Substitutions in a minibinder against a Halomonas MmcQ/YjbR family DNA-binding protein

Target, the MmcQ/YjbR family protein: MTDTDFRMLAMGLPGAVEHAHMNHPDFRVSGKIFASLGYPDDAWGTVMLTPEEQQHFIAENPEGFQPAPGEWGEQGCTSVHLASVDHHQVRAALIAAWRDKAPRRMTEHFQE

Starting binder, 94 residues: MSSRRRVLKSRTKTFRAKEPGLGISEGEAERRLLYILIAKQGNPEILEEKVEEFVNEYGGYIVTLSYNLVEDEDEDEIYVEILDVEVEEDPENQ

Predicted structure:
């Protein structure tokens, strides 16, 4: 999939807005970052998962989902290789990241 | 029905090492700062501490962090909303 596809999936989630930091897109819900694009380059996205969620996606597709380096990866920060994933895998990861950051009042009414 | 989220204050802080640090590219610096922002946006004191540690270790960059401190009464939570992060080469550490 492309960086545009990733952006569209992230922006499809309730309350998601696009911002930027250091000239790279990030995606936020209620001011909290749950995903980004462009690190190290446009072939990669990033999703903020729990360690348990991260293990699930890596086990399902180890070419597409990799822990971020060092302590950040151990905390659940996950790199997404866009060429090695499909839309349903990325949508599931973005929903997980969004649920982890979104307020309960928003997630209670969310239907996948 | 007033705001459930309230900005308590806005802060801008510049971080700069006193000594030359380890060399890294600007892209690598930005990537490491991204991880700090995402992982520590729940705690402003830890966020600033980690940015300061990064700058002191790598010394070659001046980092300017701007953020709001936000209270969400419904979630009983105080967190950081990142407004801007600027990274520029430090001319004194070339």
């Amino acid at each position: 999939m492309t960086d545009t596809d990733f952006r569209m999936l992230a922006m499809g989630l309730p309350g998601a807005v696009e911002h930027a930091h250091m000239n790279h897109p990030d995606f936020r819900v209620s001011g909290k970052i749950f995903a980004s694009l462009g690190y190290p380059d446009d072939a990669w996205g990033t999703v903020m998962l729990t360690p348990e969620e991260q293990q699930h996606f890596i086990a399902e597709n180890p070419e597409g989902f990799q822990p971020a380096p060092g302590e950040w990866g151990e905390q659940g920060c996950t790199s997404v290789h866009l060429a090695s994933v499909d839309h349903h895998q990325v949508r599931a990861a973005l929903i997980a990241a969004w649920r982890d950051k979104a307020p309960r009042r928003m997630t209670e009414h969310f239907q996948e | 029905m007033s705001s459930r989220r309230r900005v308590l204050k806005s802060r801008t802080k510049t971080f700069r090492a006193k000594e030359p640090g380890l060399g890294i590219s600007e892209g690598e610096a930005e990537r490491r700062l991204l991880y700090i922002l995402i992982a520590k946006q729940g705690n402003p004191e830890i966020l600033e501490e980690k940015v300061e540690e990064f700058v002191n270790e790598y010394g070659g960059y001046i980092v300017t962090l701007s953020y709001n401190l936000v209270e969400d009464e419904d979630e009983d939570e105080i967190y950081v909303e990142i407004l801007d992060v600027e990274v520029e080469e430090d001319p004194e550490n070339q």

The binder's first helix lies across target His21, Met22, Ile33, Tyr39, Met48 and Trp72. Its third strand meets target Arg28 and Ser30 to Lys32, while acidic binder residues pair with target Lys32 and Arg105. All structures and binding outcomes here are computed predictions, with no experiment behind them. Each trial is built on, and compared with, the best design so far, called the baseline.

Trial 1 changes binder leucine 34 to glutamine, and with it in place the binder is predicted to bind far better. In the first helix, leucine rests against target His21 and Tyr39. Glutamine keeps the Tyr39 contact and forms hydrogen bonds with target Ser36 and Thr46. This spot probably suits an amide because it offers polar partners that leucine cannot satisfy. Gln34 is carried forward.

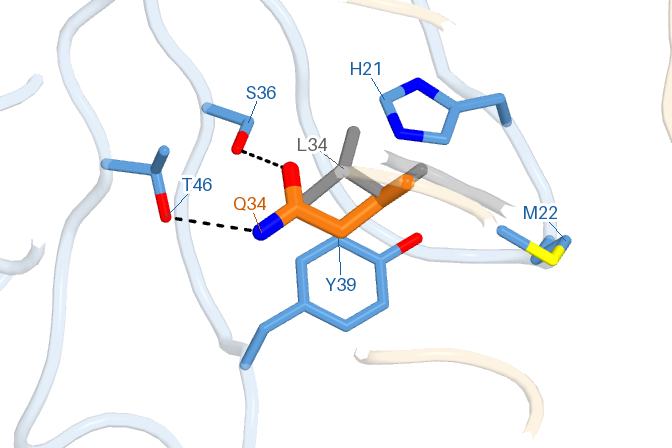
Leucine 34 to glutamine near target His21, Ser36, Tyr39 and Thr46, with the old side chain gray, the new one orange and target residues blue. The close-ups each come from a single predicted structure, whose polar contacts are dashed; the text follows the consensus of the predictions, so the two can differ.

Trial 2 changes serine 3 to tryptophan, isoleucine 36 to phenylalanine and tyrosine 79 to glutamine. The variant's predicted grip is far looser than before. In the baseline, binder Ser3 has no lasting contact, Ile36 touches target Trp72, and Tyr79, in the third strand, lies against target Lys32 while hydrogen-bonding to the Ser30 backbone. The variant cannot be placed reliably, so the cause is unresolved, and the baseline stands.

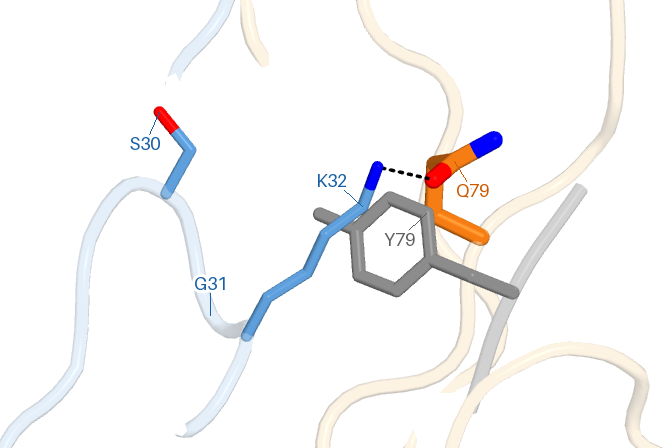
Tyrosine 79 to glutamine beside target Ser30, Gly31 and Lys32.

Trial 3 changes serine 3 to tyrosine, tyrosine 35 to isoleucine and valine 80 to glutamine, and the modeled association deteriorates sharply. Binder Tyr35 normally sits among target Ala68, Pro69, Trp72 and Cys77, whereas Val80 only grazes target Gly31. Losing the broad ring at position 35 is a plausible cause, but the variant has no dependable bound structure to confirm it. Nothing is kept.

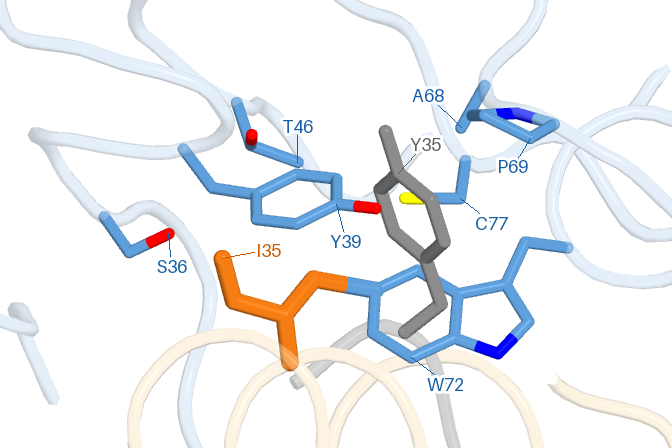
Tyrosine 35 to isoleucine among target Ala68, Pro69, Trp72 and Cys77.

Trial 4 changes arginine 31 to lysine and isoleucine 36 to leucine, both in the first helix, and binding is expected to fall steeply. Arginine lies on target Tyr39 and Pro40; lysine stays on Tyr39 and hydrogen-bonds to the backbone of target Gly38 and Pro40. Leucine still meets target Trp72. Binder Gln34, however, loses target Tyr39 and Thr46, suggesting that even conservative substitutions can unsettle a neighbor. Both are dropped.

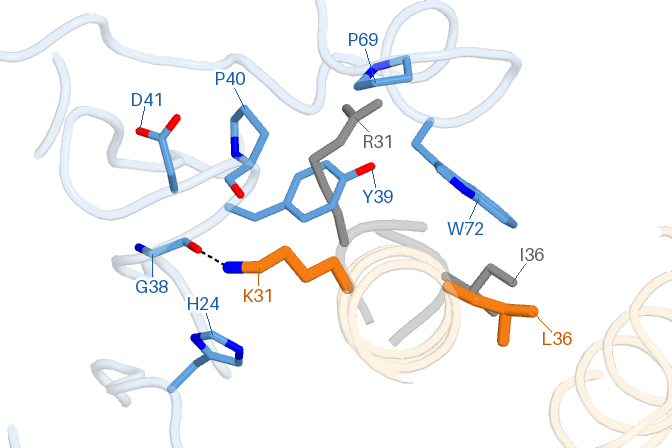
Arginine 31 to lysine and isoleucine 36 to leucine, with target Gly38, Tyr39, Pro40 and Trp72.

Trial 5 changes tyrosine 79 to tryptophan and valine 80 to glutamate, which the modeling suggests greatly loosens binding. The original residues lie along target Ser30 to Lys32, and no trustworthy arrangement emerges for their replacements. Either the larger ring or the new charge might disturb the binder strand. The baseline is unchanged.

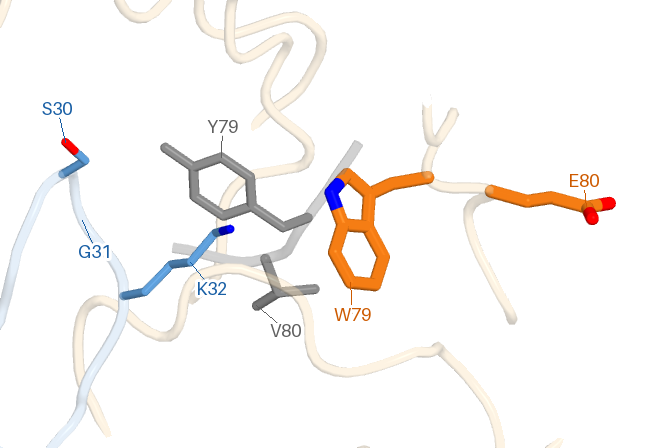
Tyrosine 79 to tryptophan and valine 80 to glutamate, laid onto the earlier design's pose beside target Ser30, Gly31 and Lys32.

Trial 6 changes glutamate 30 to glutamine, glutamate 75 to proline and tyrosine 79 to phenylalanine. With these in place, the binder is predicted to bind far worse. Position 30 still touches target Met22, but the loop proline gives up a salt bridge to target Arg105 and a hydrogen bond to the Arg104 backbone. Phenylalanine cannot bond to target Ser30, and binder Gln34 loses its bonds to target Ser36 and Thr46. Several polar losses may contribute, and the variant is set aside.

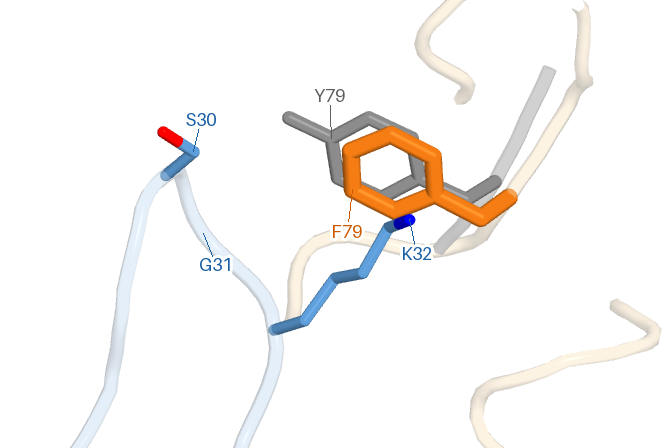
Tyrosine 79 to phenylalanine beside target Ser30, Gly31 and Lys32.

Trial 7 changes arginine 31 to glutamine, glycine 42 to aspartate and aspartate 72 to glutamine. The predicted grip is tighter than before. Gln31 preserves the contacts with target Tyr39 and Pro40, while Gln72 surrenders a salt bridge to target Arg105 and merely brushes Pro103. In the loop after the first helix, where glycine had no stable partner, Asp42 forms salt bridges with target Lys32 and Lys101. That charge pairing may explain the gain, although it is not tested alone. All three substitutions enter the baseline.

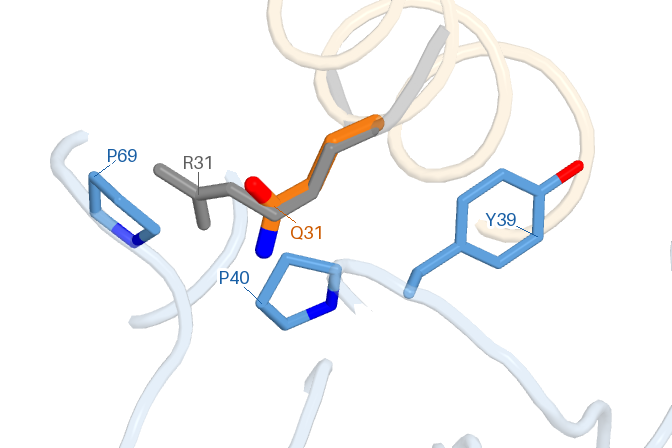
Arginine 31 to glutamine near target Tyr39, Pro40 and Pro69.

Trial 8 changes tyrosines 35 and 79 to phenylalanine, and the modeled association seems to hold about level. Phe35 retains target Ala68, Pro69, Trp72 and Cys77. Phe79 loses the bond to target Ser30 but rests on Gly31 and Lys32. Neither hydroxyl appears essential, which points toward the other substitutions as the trouble in trial 6. The baseline keeps its tyrosines.

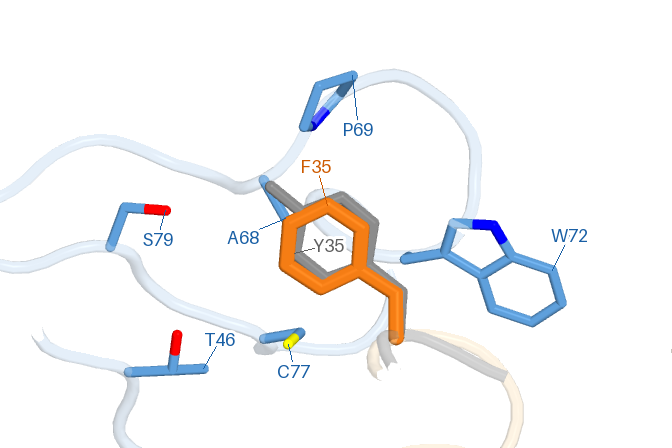
Tyrosine 35 to phenylalanine among target Ala68, Pro69, Trp72 and Cys77.

Trial 9 changes leucine 37 to glutamine, valine 85 to phenylalanine and valine 87 to methionine, and binding is expected to fall greatly. Gln37 trades packing against target His21 for a hydrogen bond to it and touches target Ile33. Both enlarged strand residues stay on target Met22, with Phe85 also reaching His21. Elsewhere, binder Gln31 loses target Pro40, and binder Gln34 its bond to target Thr46. Added bulk may displace the helix, though the contacts leave this uncertain. None is retained.

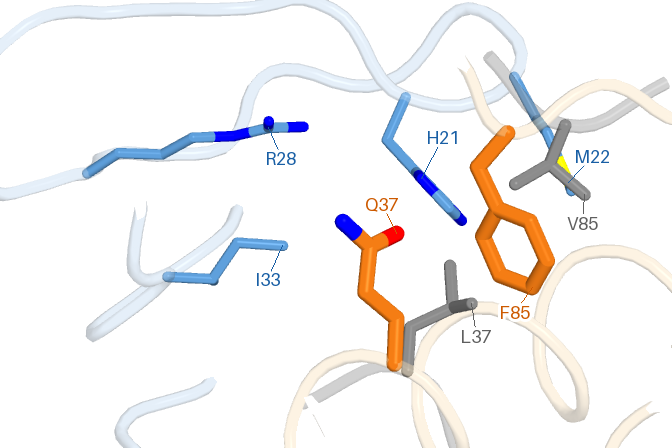
Leucine 37 to glutamine and valine 85 to phenylalanine, with target His21, Met22 and Ile33.

Trial 10 changes arginine 32 and isoleucine 38 to methionine, which the modeled complex suggests tightens binding. Position 32, previously without a steady partner, only skims target Trp72. At position 38, isoleucine meets target Ile33 and Met48, while methionine also reaches Ala35, Thr46 and Val47. Its long, flexible chain plausibly fills this largely nonpolar pocket better, although the two substitutions are not separated. Binder Gln34 now bonds to target His21 instead of Ser36 and Thr46. Both methionines are carried forward.

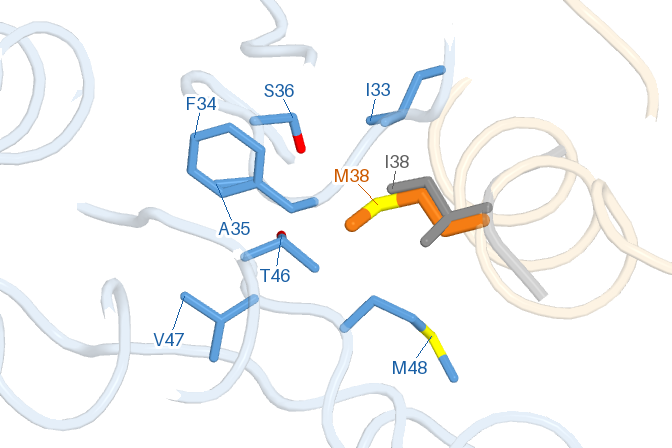
Isoleucine 38 to methionine among target Ile33, Ala35, Thr46, Val47 and Met48.

Trial 11 changes glutamate 30 to leucine, methionine 38 to phenylalanine and tyrosine 79 to tryptophan. With these in place, predicted binding is far worse. Leu30 remains on target Met22, Phe38 keeps the pocket contacts and adds target Ser36 and Cys77, and Trp79 holds target Ser30 and Lys32. The contacts do not explain the decline, though large, rigid rings could strain the fit. The baseline stands.

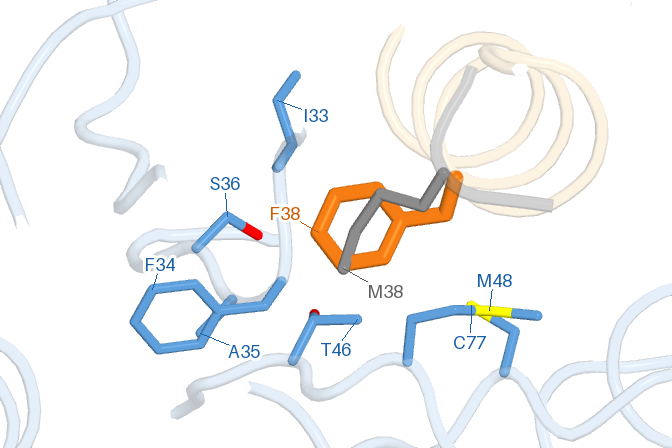
Methionine 38 to phenylalanine among target Ile33, Ser36, Thr46, Met48 and Cys77.

Trial 12 changes alanine 39 to asparagine and glutamine 41 to aspartate, and the computed grip is much looser. Asn39 touches target Trp72 as alanine does, but binder Lys40 loses that ring. Loop residue Gln41 lies against target Lys32 and Ile33 and hydrogen-bonds to the Ile33 backbone, whereas Asp41 makes no lasting contact. Aspartate is shorter and lacks the amide donor, which may matter more than its attraction to the nearby lysine. Both are discarded.

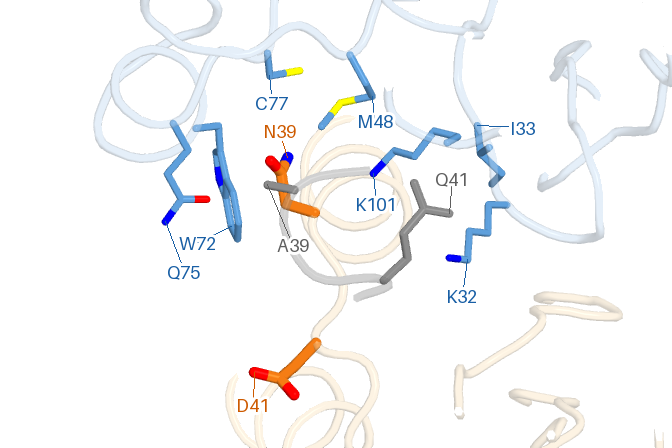
Alanine 39 to asparagine and glutamine 41 to aspartate, with target Lys32, Ile33 and Trp72.

Trial 13 changes glutamine 34 to tyrosine, aspartate 74 to glutamine and isoleucine 82 to aspartate, and the predicted association deteriorates severely. In the baseline, Gln34 bonds to target His21, Asp74 pairs with target Arg105, and Ile82 touches target His21 while its backbone bonds to Arg28. The variant finds no convincing placement, so crowding, a lost charge pair and lost nonpolar packing all remain possible causes. Nothing carries over.

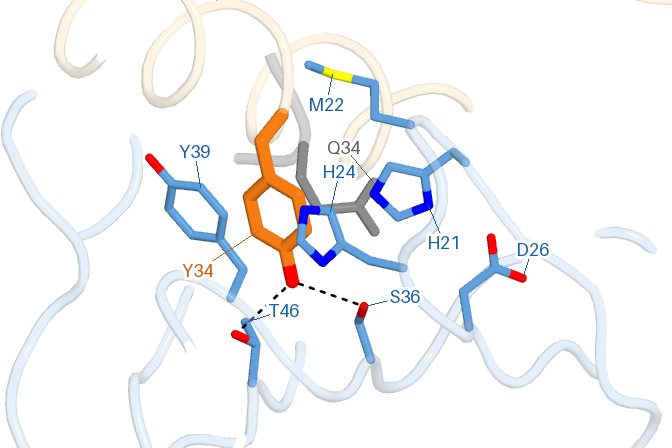
Glutamine 34 to tyrosine near target His21, Ser36, Tyr39 and Thr46.

Trial 14 changes glutamine 34 to leucine, isoleucine 36 to alanine and lysine 40 to tyrosine, and binding is expected to drop sharply. Leu34 touches target Ser36 and Tyr39 but cannot bond to His21. Ala36 and Tyr40 both stay on target Trp72, with position 40 switching its hydrogen bond from target Gln75 to Glu71. Trial 1 makes the return to leucine a likely contributor. The baseline is retained.

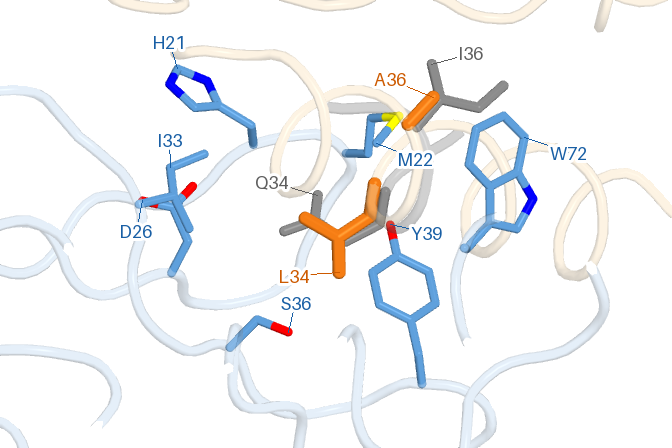
Glutamine 34 to leucine and isoleucine 36 to alanine, with target His21, Ser36, Tyr39 and Trp72.

Trial 15 changes glutamine 34 to phenylalanine and lysine 50 to alanine, which the modeled complex suggests loosens binding. Phe34 contacts target His21, Ile33, Ser36, Tyr39 and Thr46, but without glutamine's hydrogen bond. In the second helix, Ala50 loses lysine's salt bridge to target Glu71 and its contact with Trp72. Broader packing apparently fails to offset these losses, and neither substitution is kept.

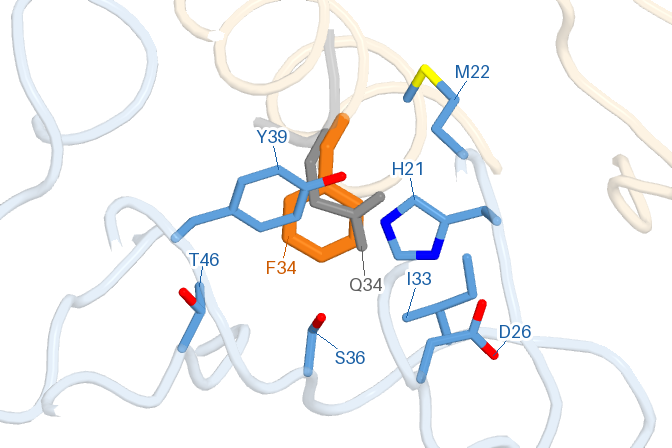
Glutamine 34 to phenylalanine among target His21, Ile33, Ser36, Tyr39 and Thr46.

Trial 16 changes glutamine 31 to tyrosine and aspartate 42 to glutamine, and the binder is predicted to bind far worse. Tyr31 keeps target Tyr39 and Pro40 and adds Pro69. Neutral Gln42 touches target Lys32 and hydrogen-bonds to Lys101, but the salt bridges are gone. As in trial 7, a negative charge here looks valuable, although position 31 changes on both occasions. The variant is dropped.

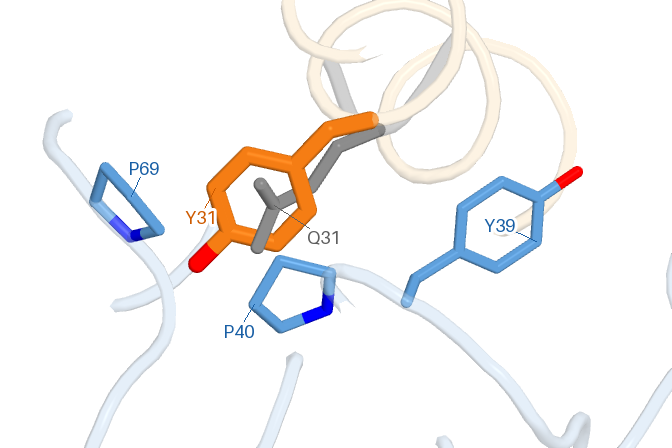
Glutamine 31 to tyrosine near target Tyr39, Pro40 and Pro69.

The best design overall comes from trial 10. It carries Gln31, Met32, Gln34, Met38, Asp42 and Gln72, has a confidently modeled interface, and is predicted to bind far better than the start.

Final binder: MSSRRRVLKSRTKTFRAKEPGLGISEGEAEQMLQYILMAKQDNPEILEEKVEEFVNEYGGYIVTLSYNLVEQEDEDEIYVEILDVEVEEDPENQ

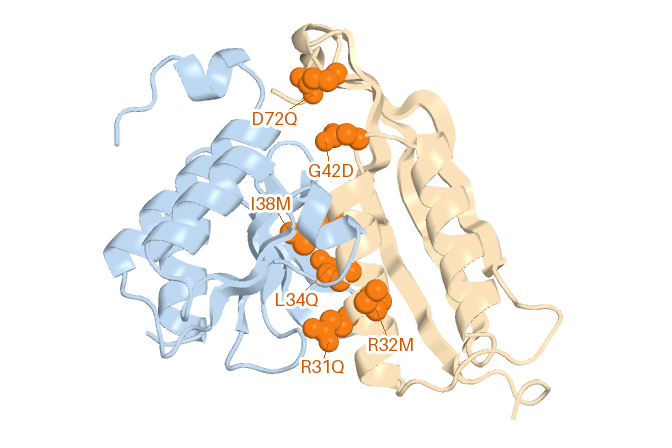
The whole final complex, with the target pale blue, the binder pale orange and side chains that differ from the start as orange spheres.

The predictions favor a binder whose first helix combines nonpolar packing with a well-placed amide. The clearest preference is for glutamine at binder position 34, within reach of target His21, Ser36 and Thr46. Evidence from combined substitutions supports an aromatic ring at 35 against target Pro69 and Trp72, and a flexible nonpolar chain at 38 between target Ile33 and Met48. Beyond the helix, it supports glutamine at 41 for the target Ile33 backbone, an acid at 42 for target Lys32 and Lys101, acids at 74 and 75 near target Arg104 and Arg105, and tyrosine or phenylalanine at 79.

The predictions disfavor leucine at binder position 34. With individual blame less certain, they also disfavor variants with aromatics at 34, phenylalanine at 38, aspartate at 41, proline at 75, tryptophan at 79, or larger residues at 85 and 87. Touching more of this target does not by itself improve predicted binding; matching side-chain size, charge and hydrogen bonding to each patch appears to matter more.